# Fitting an antibody to two proline-bearing loops of an HPt domain

A surface of short loops poses an awkward chemical problem. Prolines and alanines offer only small nonpolar patches, much of the available hydrogen bonding belongs to the backbone, and nearby charges add their own constraints. The site studied here was of this kind: two loops flanked by helices on an HPt domain-containing protein from Alphaproteobacteria.

Target sequence: MISWRCREDSMMLELQDLVQRLEATGRQILETPTQLDLHRDLLQLIHQISVLARAPDLPLFLRSGAKDIETSAVRVARTLEAPASPDLAEIVREMQASLEALRSAIERGRA

Starting antibody Fv: VH: EVQLVQSGAEVKKPGESLKISCRGSGYDFTSYWIGWVRQMPGKGLEWMGIINSLSGSTRYSPSFQGQVTISADKSINTAYLQWSSLKASDTAMYYCARLERDYGTGLSYYAYWGQGTLVTVSS VL: DIQMTQSPSSLSASVGDRVTITCRASQSIRNFLNWYQQKPGKTPKLLIYAASSLQSGVPSRFSGSGSGTDFTLTISSLQPEDFATYYCQQTYNNEYFSFGQGTKVEIK

Computed backbone of the complex, before any changes:
Amino acid sequence: MISWRCREDSMMLELQDLVQRLEATGRQILETPTQLDLHRDLLQLIHQISVLARAPDLPLFLRSGAKDIETSAVRVARTLEAPASPDLAEIVREMQASLEALRSAIERGRA
Amino acid sequence: EVQLVQSGAEVKKPGESLKISCRGSGYDFTSYWIGWVRQMPGKGLEWMGIINSLSGSTRYSPSFQGQVTISADKSINTAYLQWSSLKASDTAMYYCARLERDYGTGLSYYAYWGQGTLVTVSS
Amino acid sequence: DIQMTQSPSSLSASVGDRVTITCRASQSIRNFLNWYQQKPGKTPKLLIYAASSLQSGVPSRFSGSGSGTDFTLTISSLQPEDFATYYCQQTYNNEYFSFGQGTKVEIK
Repeated sequence: MISWRCREDSMMLELQDLVQRLEATGRQILETPTQLDLHRDLLQLIHQISVLARAPDLPLFLRSGAKDIETSAVRVARTLEAPASPDLAEIVREMQASLEALRSAIERGRA
Repeated sequence: EVQLVQSGAEVKKPGESLKISCRGSGYDFTSYWIGWVRQMPGKGLEWMGIINSLSGSTRYSPSFQGQVTISADKSINTAYLQWSSLKASDTAMYYCARLERDYGTGLSYYAYWGQGTLVTVSS
Repeated sequence: DIQMTQSPSSLSASVGDRVTITCRASQSIRNFLNWYQQKPGKTPKLLIYAASSLQSGVPSRFSGSGSGTDFTLTISSLQPEDFATYYCQQTYNNEYFSFGQGTKVEIK
């Protein structure tokens, strides 16, 4: 009972932190030209969000949002792997939309 | 000051191996792709390929795939172009260049070039 | 593969002439087209990116236009230092960047 609630609260804080860091990374990609370390940073965040997307102690609606984030972030990472990325801004904005949706779901879960 | 400094001119025989270098300075080497461009005597610029200096990931022009190897050693800020067995037709000037990218617009271009390495392959 | 074809391959012109060089892509590259200048024995120098954006330090007599498949580099009044070979380059393909074959501008 108590350990379950403490674990869920800890995962919620971790999810909120990852959302915030992914939002910041998305902004940096759009605003800061020519930085390959953003790709590595994004891959690390994708790994962390993928763990939460599969965590059984996280409520289903949050796991579903985490999976949507994972999917859109993977698309951004694949686009960053190419030397030319003519559609990168559109793909990053799609990730940002998924992050906004998850942020709203987190707020609803707290209510 | 951003600089790309290439290794010196080479005179080789057909069948010999060769590895030429491009050292970047004045910037974070791992923040940019490094491209290689060939120019045969009296001919135009030919895009050969490019390397992600951080990951080592490469892309090649279809004309050069399997003909050369592009690599990098990020610990010494250096990209390489390598042949296992040179041909007389490899006689050319070889340039490295740093890829400028604007992720927001998708633009890519070469603003900083190495001085070139002349490779002469003759019997 | 995206092939880039320049016209003419060479031209002769006098100081003060208006010079026009064209570049055609085998498929649409939107505005992802760069122009470079190379003088004999020198490294290439970027003149124009994004089809029409002038690189810092490039004289205003250089201009670029076009989008899609057809692009033009114009030198409004040719100067002695402009005798060089000019190359277009596409960067629309996300795996490789092809150059045009070049246009040599010579003294008449």

Every structure and binding outcome described here came from computation, and none was measured. Antibody residues carry H: for the heavy chain or L: for the light chain, and target residues have no prefix. Numbering runs sequentially along each chain and follows no antibody scheme.

The target loops ran from T32 to Q35 and from A82 to P86. At the start, H:W33, H:I50, H:R59, H:L99 and L:F97 gathered around P83, while H:R101 hydrogen-bonded to both loops. Each round edited the best design so far, called the baseline, and was compared with it.

## Round 1: H:I50M

H:I50M, in CDR-H2, was predicted to bind far worse and was discarded. The isoleucine had rested against P83, and with methionine the complex could no longer be placed reliably. Both side chains are hydrophobic, so shape was the likely difference. A compact, branched residue may support a proline ring better than a longer, flexible one.

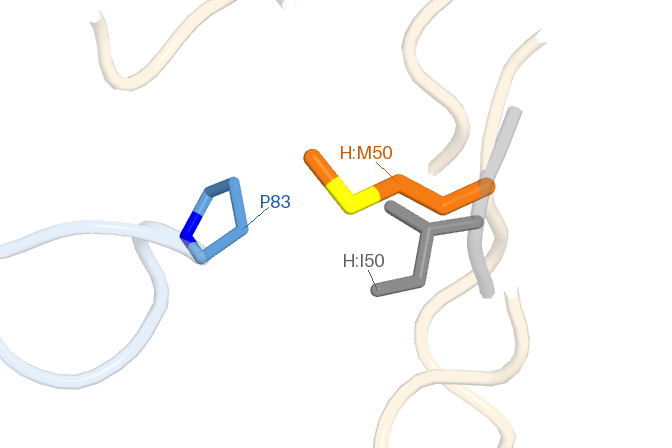
H:I50M beside target P83, with the old side chain in gray, the new one in orange and the target in blue. Dashes in these pictures mark polar contacts in a single prediction; the description keeps to bonds found in a majority of the models.

## Round 2: L:R30E+L:Y92I

The pair L:R30E+L:Y92I was predicted to impair binding severely, so the baseline stood. L:R30 in CDR-L1 had formed a salt bridge with D87, and L:Y92 in CDR-L3 had lain against P86. The variant had no dependable binding geometry. Glutamate could have turned attraction to D87 into repulsion, and isoleucine lacks the flat aromatic face that suits proline. Either edit might have been responsible.

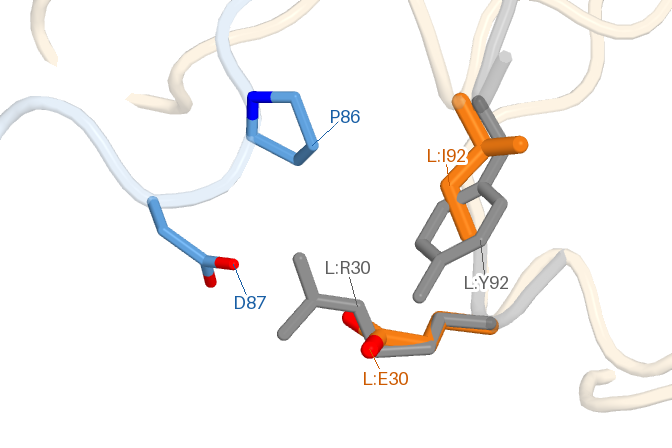
L:R30E+L:Y92I near P86 and D87, with the variant superposed on the earlier design's pose.

## Round 3: H:S31L+L:N94A

With H:S31L+L:N94A, predicted binding was about unchanged, and neither edit was kept. H:S31 in CDR-H1 had only grazed T34, Q35 and L36. Leucine extended that faint contact to D37 without settling against anything. In CDR-L3, L:N94 had packed against A82 and A84, whereas alanine made a main-chain hydrogen bond with A84. Such a bond needs no particular side chain and may have offset the lost packing.

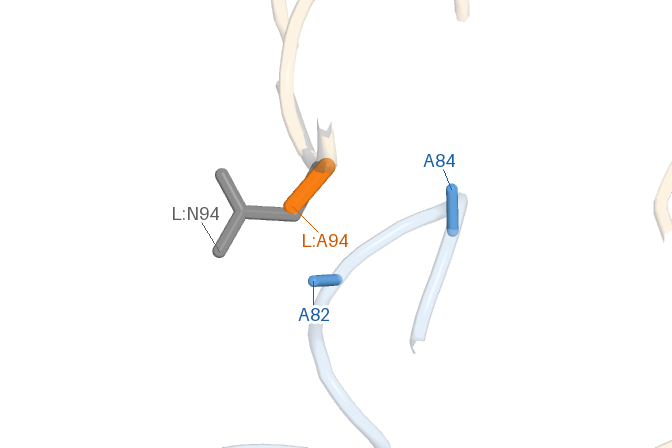
L:N94A with target A82 and A84.

## Round 4: L:Y96G

L:Y96G was predicted to improve binding and became the baseline. Neither the tyrosine nor the glycine at this CDR-L3 position held a steady contact with the target. Nearby L:N94, however, gained packing against P83 and a hydrogen bond to the A84 backbone. Removing a bulky ring and freeing the main chain may have let the loop settle differently, an example of how an edit can act through its neighbors.

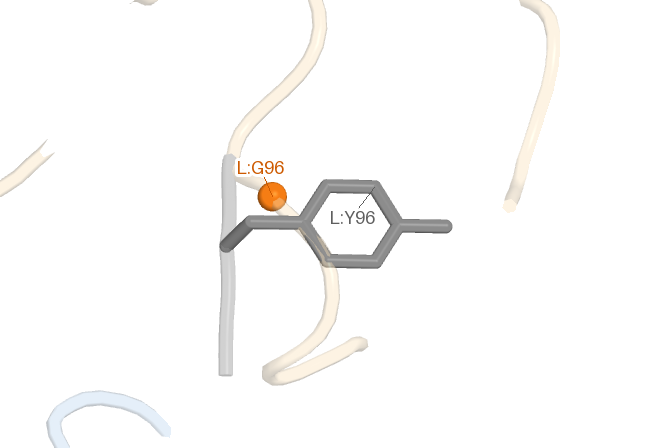
L:Y96G, with no target residue close enough to be drawn.

## Round 5: H:S31N+H:Y103P

The variant H:S31N+H:Y103P was predicted to bind better, and both edits were carried forward. Where serine had merely brushed the target, H:N31 packed against Q35. In CDR-H3, H:Y103 had touched I29, T34, L80 and L88, while proline lay against E31 instead. H:L54 also gained contact with D37, and H:R101 with P33.

Giving up a large aromatic side chain can look costly, but proline restricts the backbone and may have favored a better-fitting loop shape. The contributions of the two edits could not be separated.

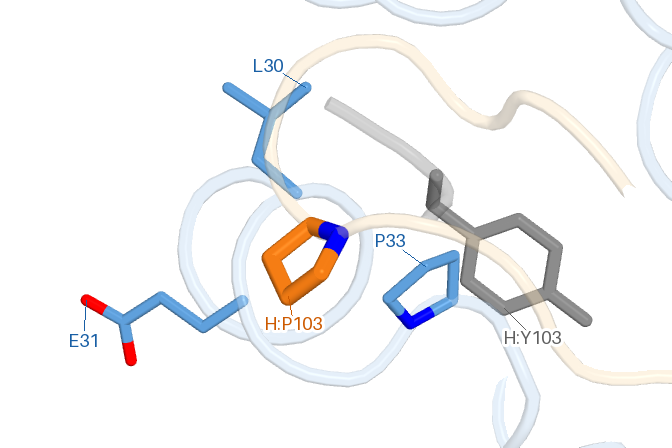
H:Y103P near L30, E31 and P33, with the old binder superposed on the new pose.

## Round 6: L:N94I

Predicted binding was worse with L:N94I, which was dropped. Asparagine had packed against P83 and A84 and hydrogen-bonded to the A84 backbone. Isoleucine touched A82 and A84 but made no such bond. Although this loop is rich in nonpolar side chains, its main chain is polar, and the added hydrophobic surface apparently did not repay the lost interaction.

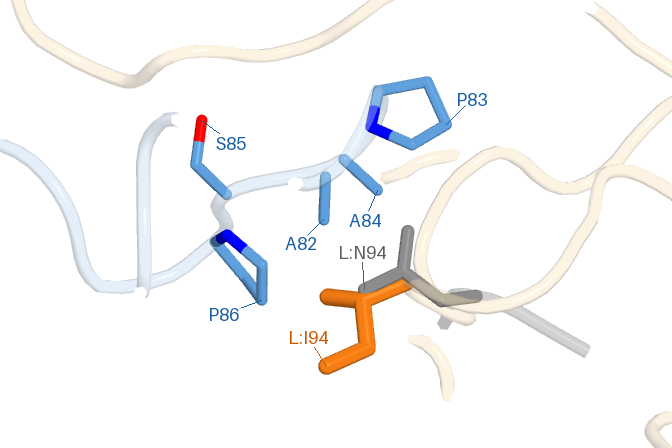
L:N94I alongside the target loop from A82 to P86.

## Round 7: H:L54I+L:R30F

H:L54I+L:R30F was predicted to bind much worse and was set aside. H:L54 in CDR-H2 had packed against L36 and D37. L:R30 had touched P86, hydrogen-bonded to its backbone and paired with D87. No trustworthy complex emerged for the variant. Phenylalanine can supply neither of arginine's polar interactions, while isoleucine branches closer to the backbone than leucine and might fit L36 less well. The blame could not be assigned to one edit.

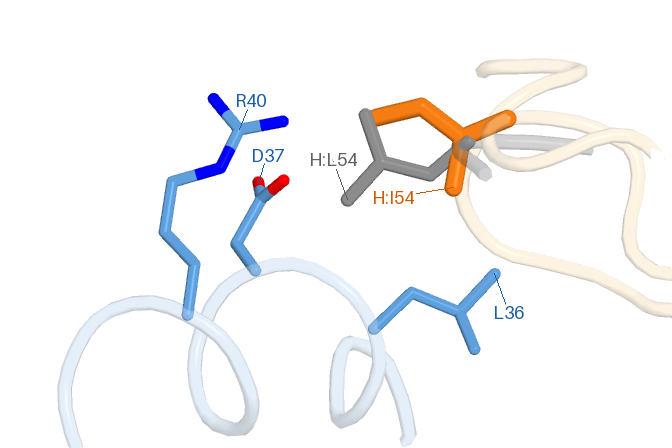
H:L54I with target L36, D37 and R40.

## Round 8: L:T91L+L:N94R

Together, L:T91L+L:N94R were predicted to impair binding, and the baseline was retained. Position L:91 in CDR-L3 only skimmed A84, whether threonine or leucine. L:R94 reached the R78 backbone with a hydrogen bond and packed against A82, but gave up asparagine's hold on P83 and A84. As in round 6, loss of the A84 bond was a plausible cause, though this pair did not isolate it.

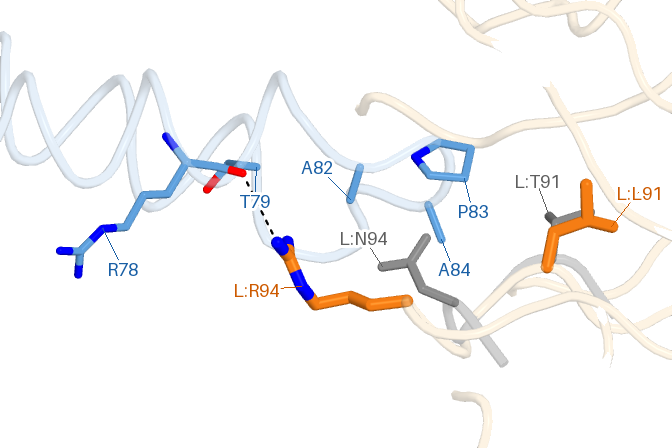
L:T91L+L:N94R near R78, T79, A82, P83 and A84.

## Round 9: H:S108D

The CDR-H3 edit H:S108D was predicted to bind far worse and went no further. Serine had hydrogen-bonded to the P83 backbone, and with aspartate the binding arrangement became uncertain. Proline has no backbone NH, so it offers only a carbonyl oxygen, which needs a donor. A serine hydroxyl can donate, whereas a charged aspartate cannot and would probably be repelled.

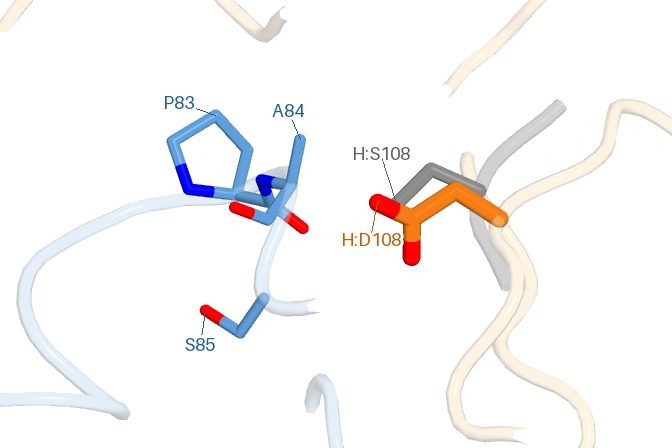
H:S108D beside P83, A84 and S85.

## Round 10: H:R101D+L:T91L

H:R101D+L:T91L was predicted to improve binding greatly, and the pair entered the baseline. H:R101 in CDR-H3 had spanned both loops, packing against P33 and T34 while hydrogen-bonding to the backbones of A82 and P83. Aspartate concentrated on the first loop. It packed against T32, P33 and T34 and hydrogen-bonded to both the backbone and side chain of T34. A short carboxylate suits a threonine because it can accept from both the NH and the hydroxyl.

H:N31 traded its packing on Q35 for hydrogen bonds to Q35 and the backbones of L36 and D37. Meanwhile, H:Y32 lost contact with T34, and H:L54 with D37. L:L91 still only grazed A84. The contacts pointed toward aspartate as the main contributor, but it was never tested without the leucine.

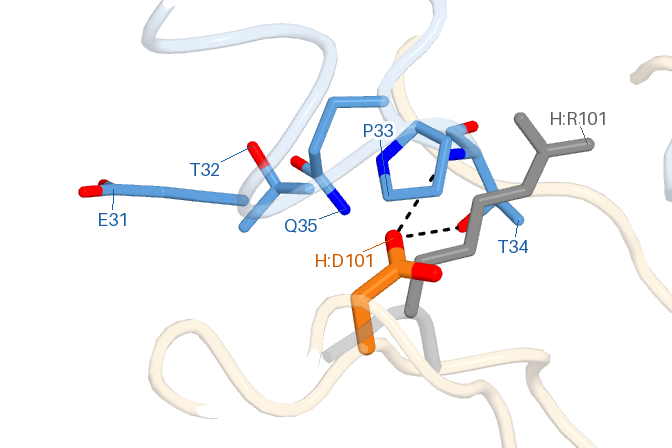
H:R101D against E31, T32, P33, T34 and Q35, with the old binder superposed on the new pose.

## Round 11: L:S53N

L:S53N left predicted binding essentially the same and was not adopted. This CDR-L2 position made no lasting contact with the target as either serine or asparagine. Exchanging small polar residues away from the interface gave little reason to expect a change.

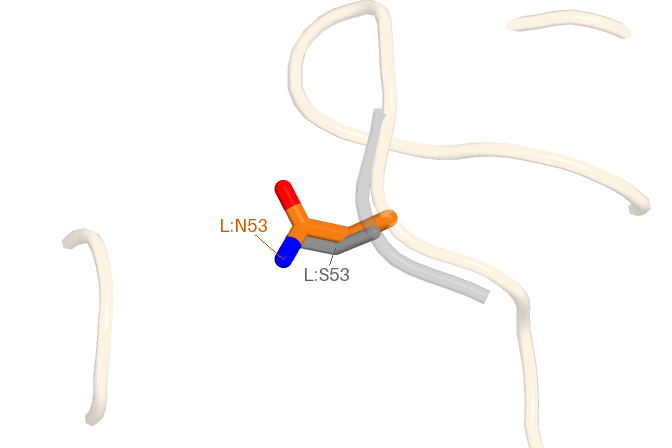
L:S53N, with no target residue near enough to appear.

## Round 12: L:N93S

The L:N93S variant was predicted to bind about as well as the baseline, which stayed in place. Asparagine at this CDR-L3 position had lightly touched A84 and P86, and the shorter serine lost even that. These marginal contacts seemed to contribute little.

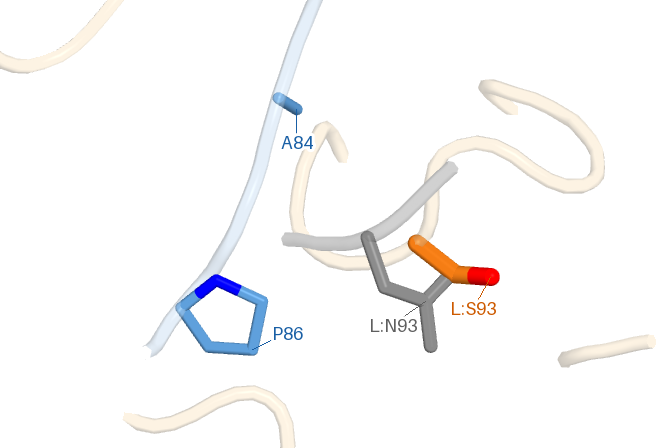
L:N93S near target A84 and P86.

## Round 13: H:N31D

H:N31D was predicted to impair binding sharply and was rejected. Asparagine had hydrogen-bonded to Q35 and the backbones of L36 and D37, and had packed against D37. With aspartate, the antibody's placement was unresolved. The two residues are almost the same shape, but the edit removed a side-chain donor and introduced a negative charge beside acidic D37. That charge could explain why aspartate fared so badly where neutral serine and leucine had been accommodated in earlier designs.

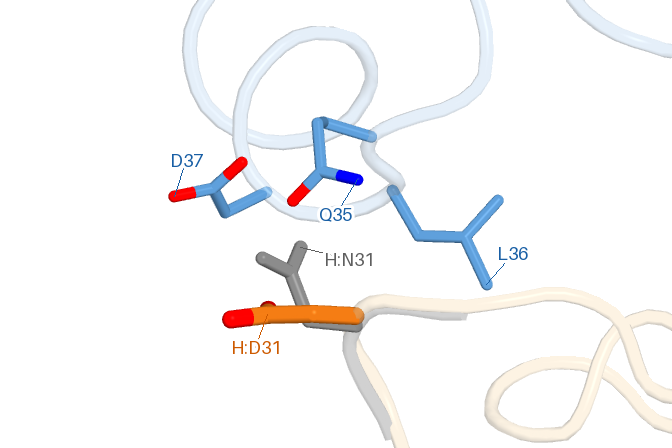
H:N31D near Q35, L36 and D37, with the variant superposed on the earlier design's pose.

## Round 14: L:S53N+L:N94P

Predicted binding held roughly level with L:S53N+L:N94P, and neither edit was retained. L:N53 again stayed clear of the target. In this baseline, L:N94 packed only against A82 and no longer hydrogen-bonded to A84. Proline simply moved the packing to A84. This suggested that replacing L:N94 was costly mainly when its hydrogen bond was present, as in rounds 6 and 8.

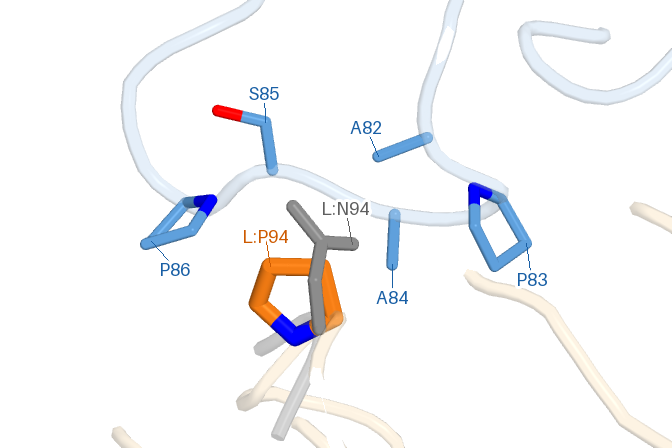
L:N94P alongside the target loop from A82 to P86.

## Round 15: H:D101E

H:D101E was predicted to bind much worse, so aspartate remained. It had fitted against T32, P33 and T34 and hydrogen-bonded to T34, whereas glutamate yielded no convincing complex. The charge was unchanged, but an extra methylene probably pushed the carboxylate out of register with T34. The still longer arginine had been accommodated earlier, though with different chemistry and bonds to the other loop.

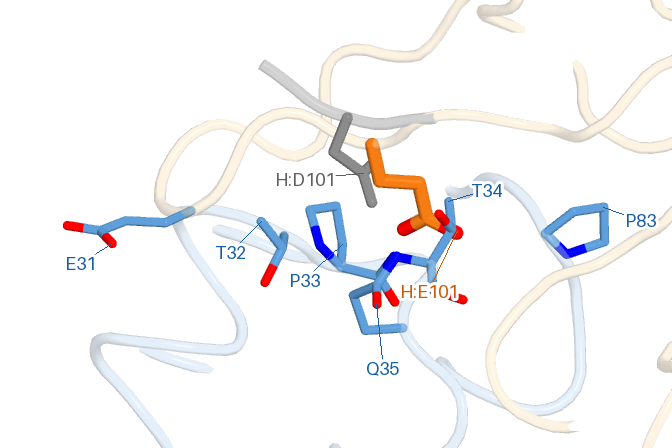
H:D101E near E31 through Q35 and P83, with the variant superposed on the earlier design's pose.

## Round 16: H:L99N+L:Y92I

H:L99N+L:Y92I was predicted to impair binding heavily and was discarded. H:L99 in CDR-H3 had by then come to rest against T34, and L:Y92 still covered P86. The variant could not be positioned with any certainty. Asparagine would make a hydrophobic contact polar, and isoleucine would remove the aromatic face. L:Y92I had also appeared in round 2, which cast suspicion on it, but it was never tried alone.

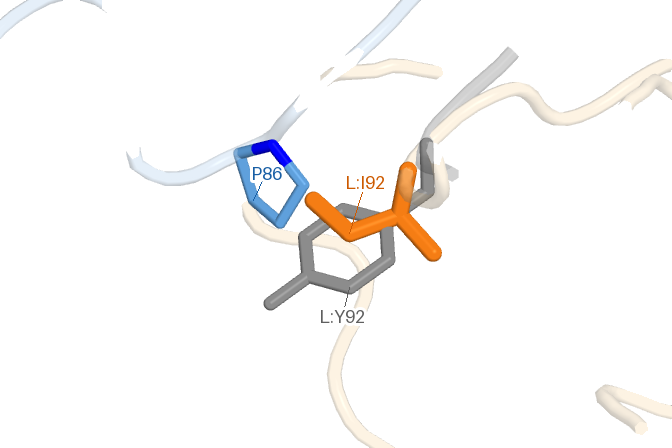
L:Y92I beside P86, with the variant superposed on the earlier design's pose.

## The final design

The best design came from round 10 and carried H:S31N+H:R101D+H:Y103P+L:T91L+L:Y96G. It was predicted to bind far better than the starting antibody, and its interface was modelled with confidence.

Final sequence: VH: EVQLVQSGAEVKKPGESLKISCRGSGYDFTNYWIGWVRQMPGKGLEWMGIINSLSGSTRYSPSFQGQVTISADKSINTAYLQWSSLKASDTAMYYCARLEDDPGTGLSYYAYWGQGTLVTVSS VL: DIQMTQSPSSLSASVGDRVTITCRASQSIRNFLNWYQQKPGKTPKLLIYAASSLQSGVPSRFSGSGSGTDFTLTISSLQPEDFATYYCQQLYNNEGFSFGQGTKVEIK

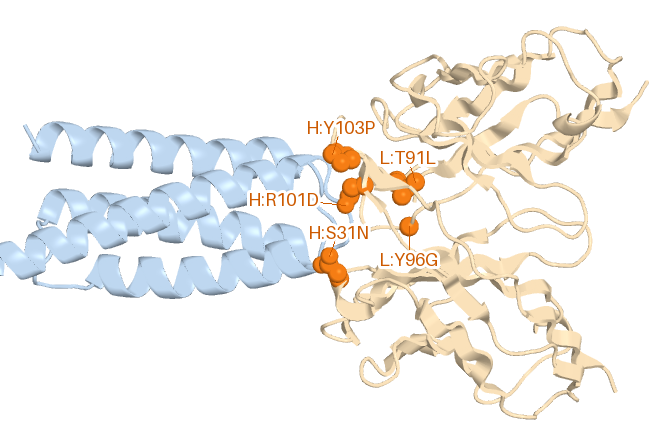
The whole final complex, with the target in pale blue, the binder in pale orange and side chains that differ from the start as orange spheres.

## What the predictions favor at this site

Along T32 to D37, the predictions favored short, precisely placed polar side chains: aspartate at H:101 to engage T34, and neutral asparagine at H:31 to bond with Q35 and the backbone beyond it.

Around these, they favored keeping shaped hydrophobic surfaces. H:W33 bridged both loops, H:I50 and L:F97 met P83, H:L54 met L36, H:L99 met T34, and L:Y92 covered P86. L:R30 added a hydrogen bond to the P86 backbone. Of these, only H:I50 was tested singly, and H:W33 and L:F97 were never edited. The favored design also had glycine at L:96, proline at H:103 and leucine at L:91, the last two gained only within pairs. L:53 and L:93 tolerated the small polar swaps tried.

The predictions argued against acids at H:31 and H:108, glutamate at H:101, methionine at H:50, and bulky replacements for L:N94 while it bonded to A84. Paired edits also advised caution about losing L:R30 or L:Y92. Even seemingly conservative substitutions were predicted to be costly when they altered the reach, branching or hydrogen bonding of a closely fitted side chain.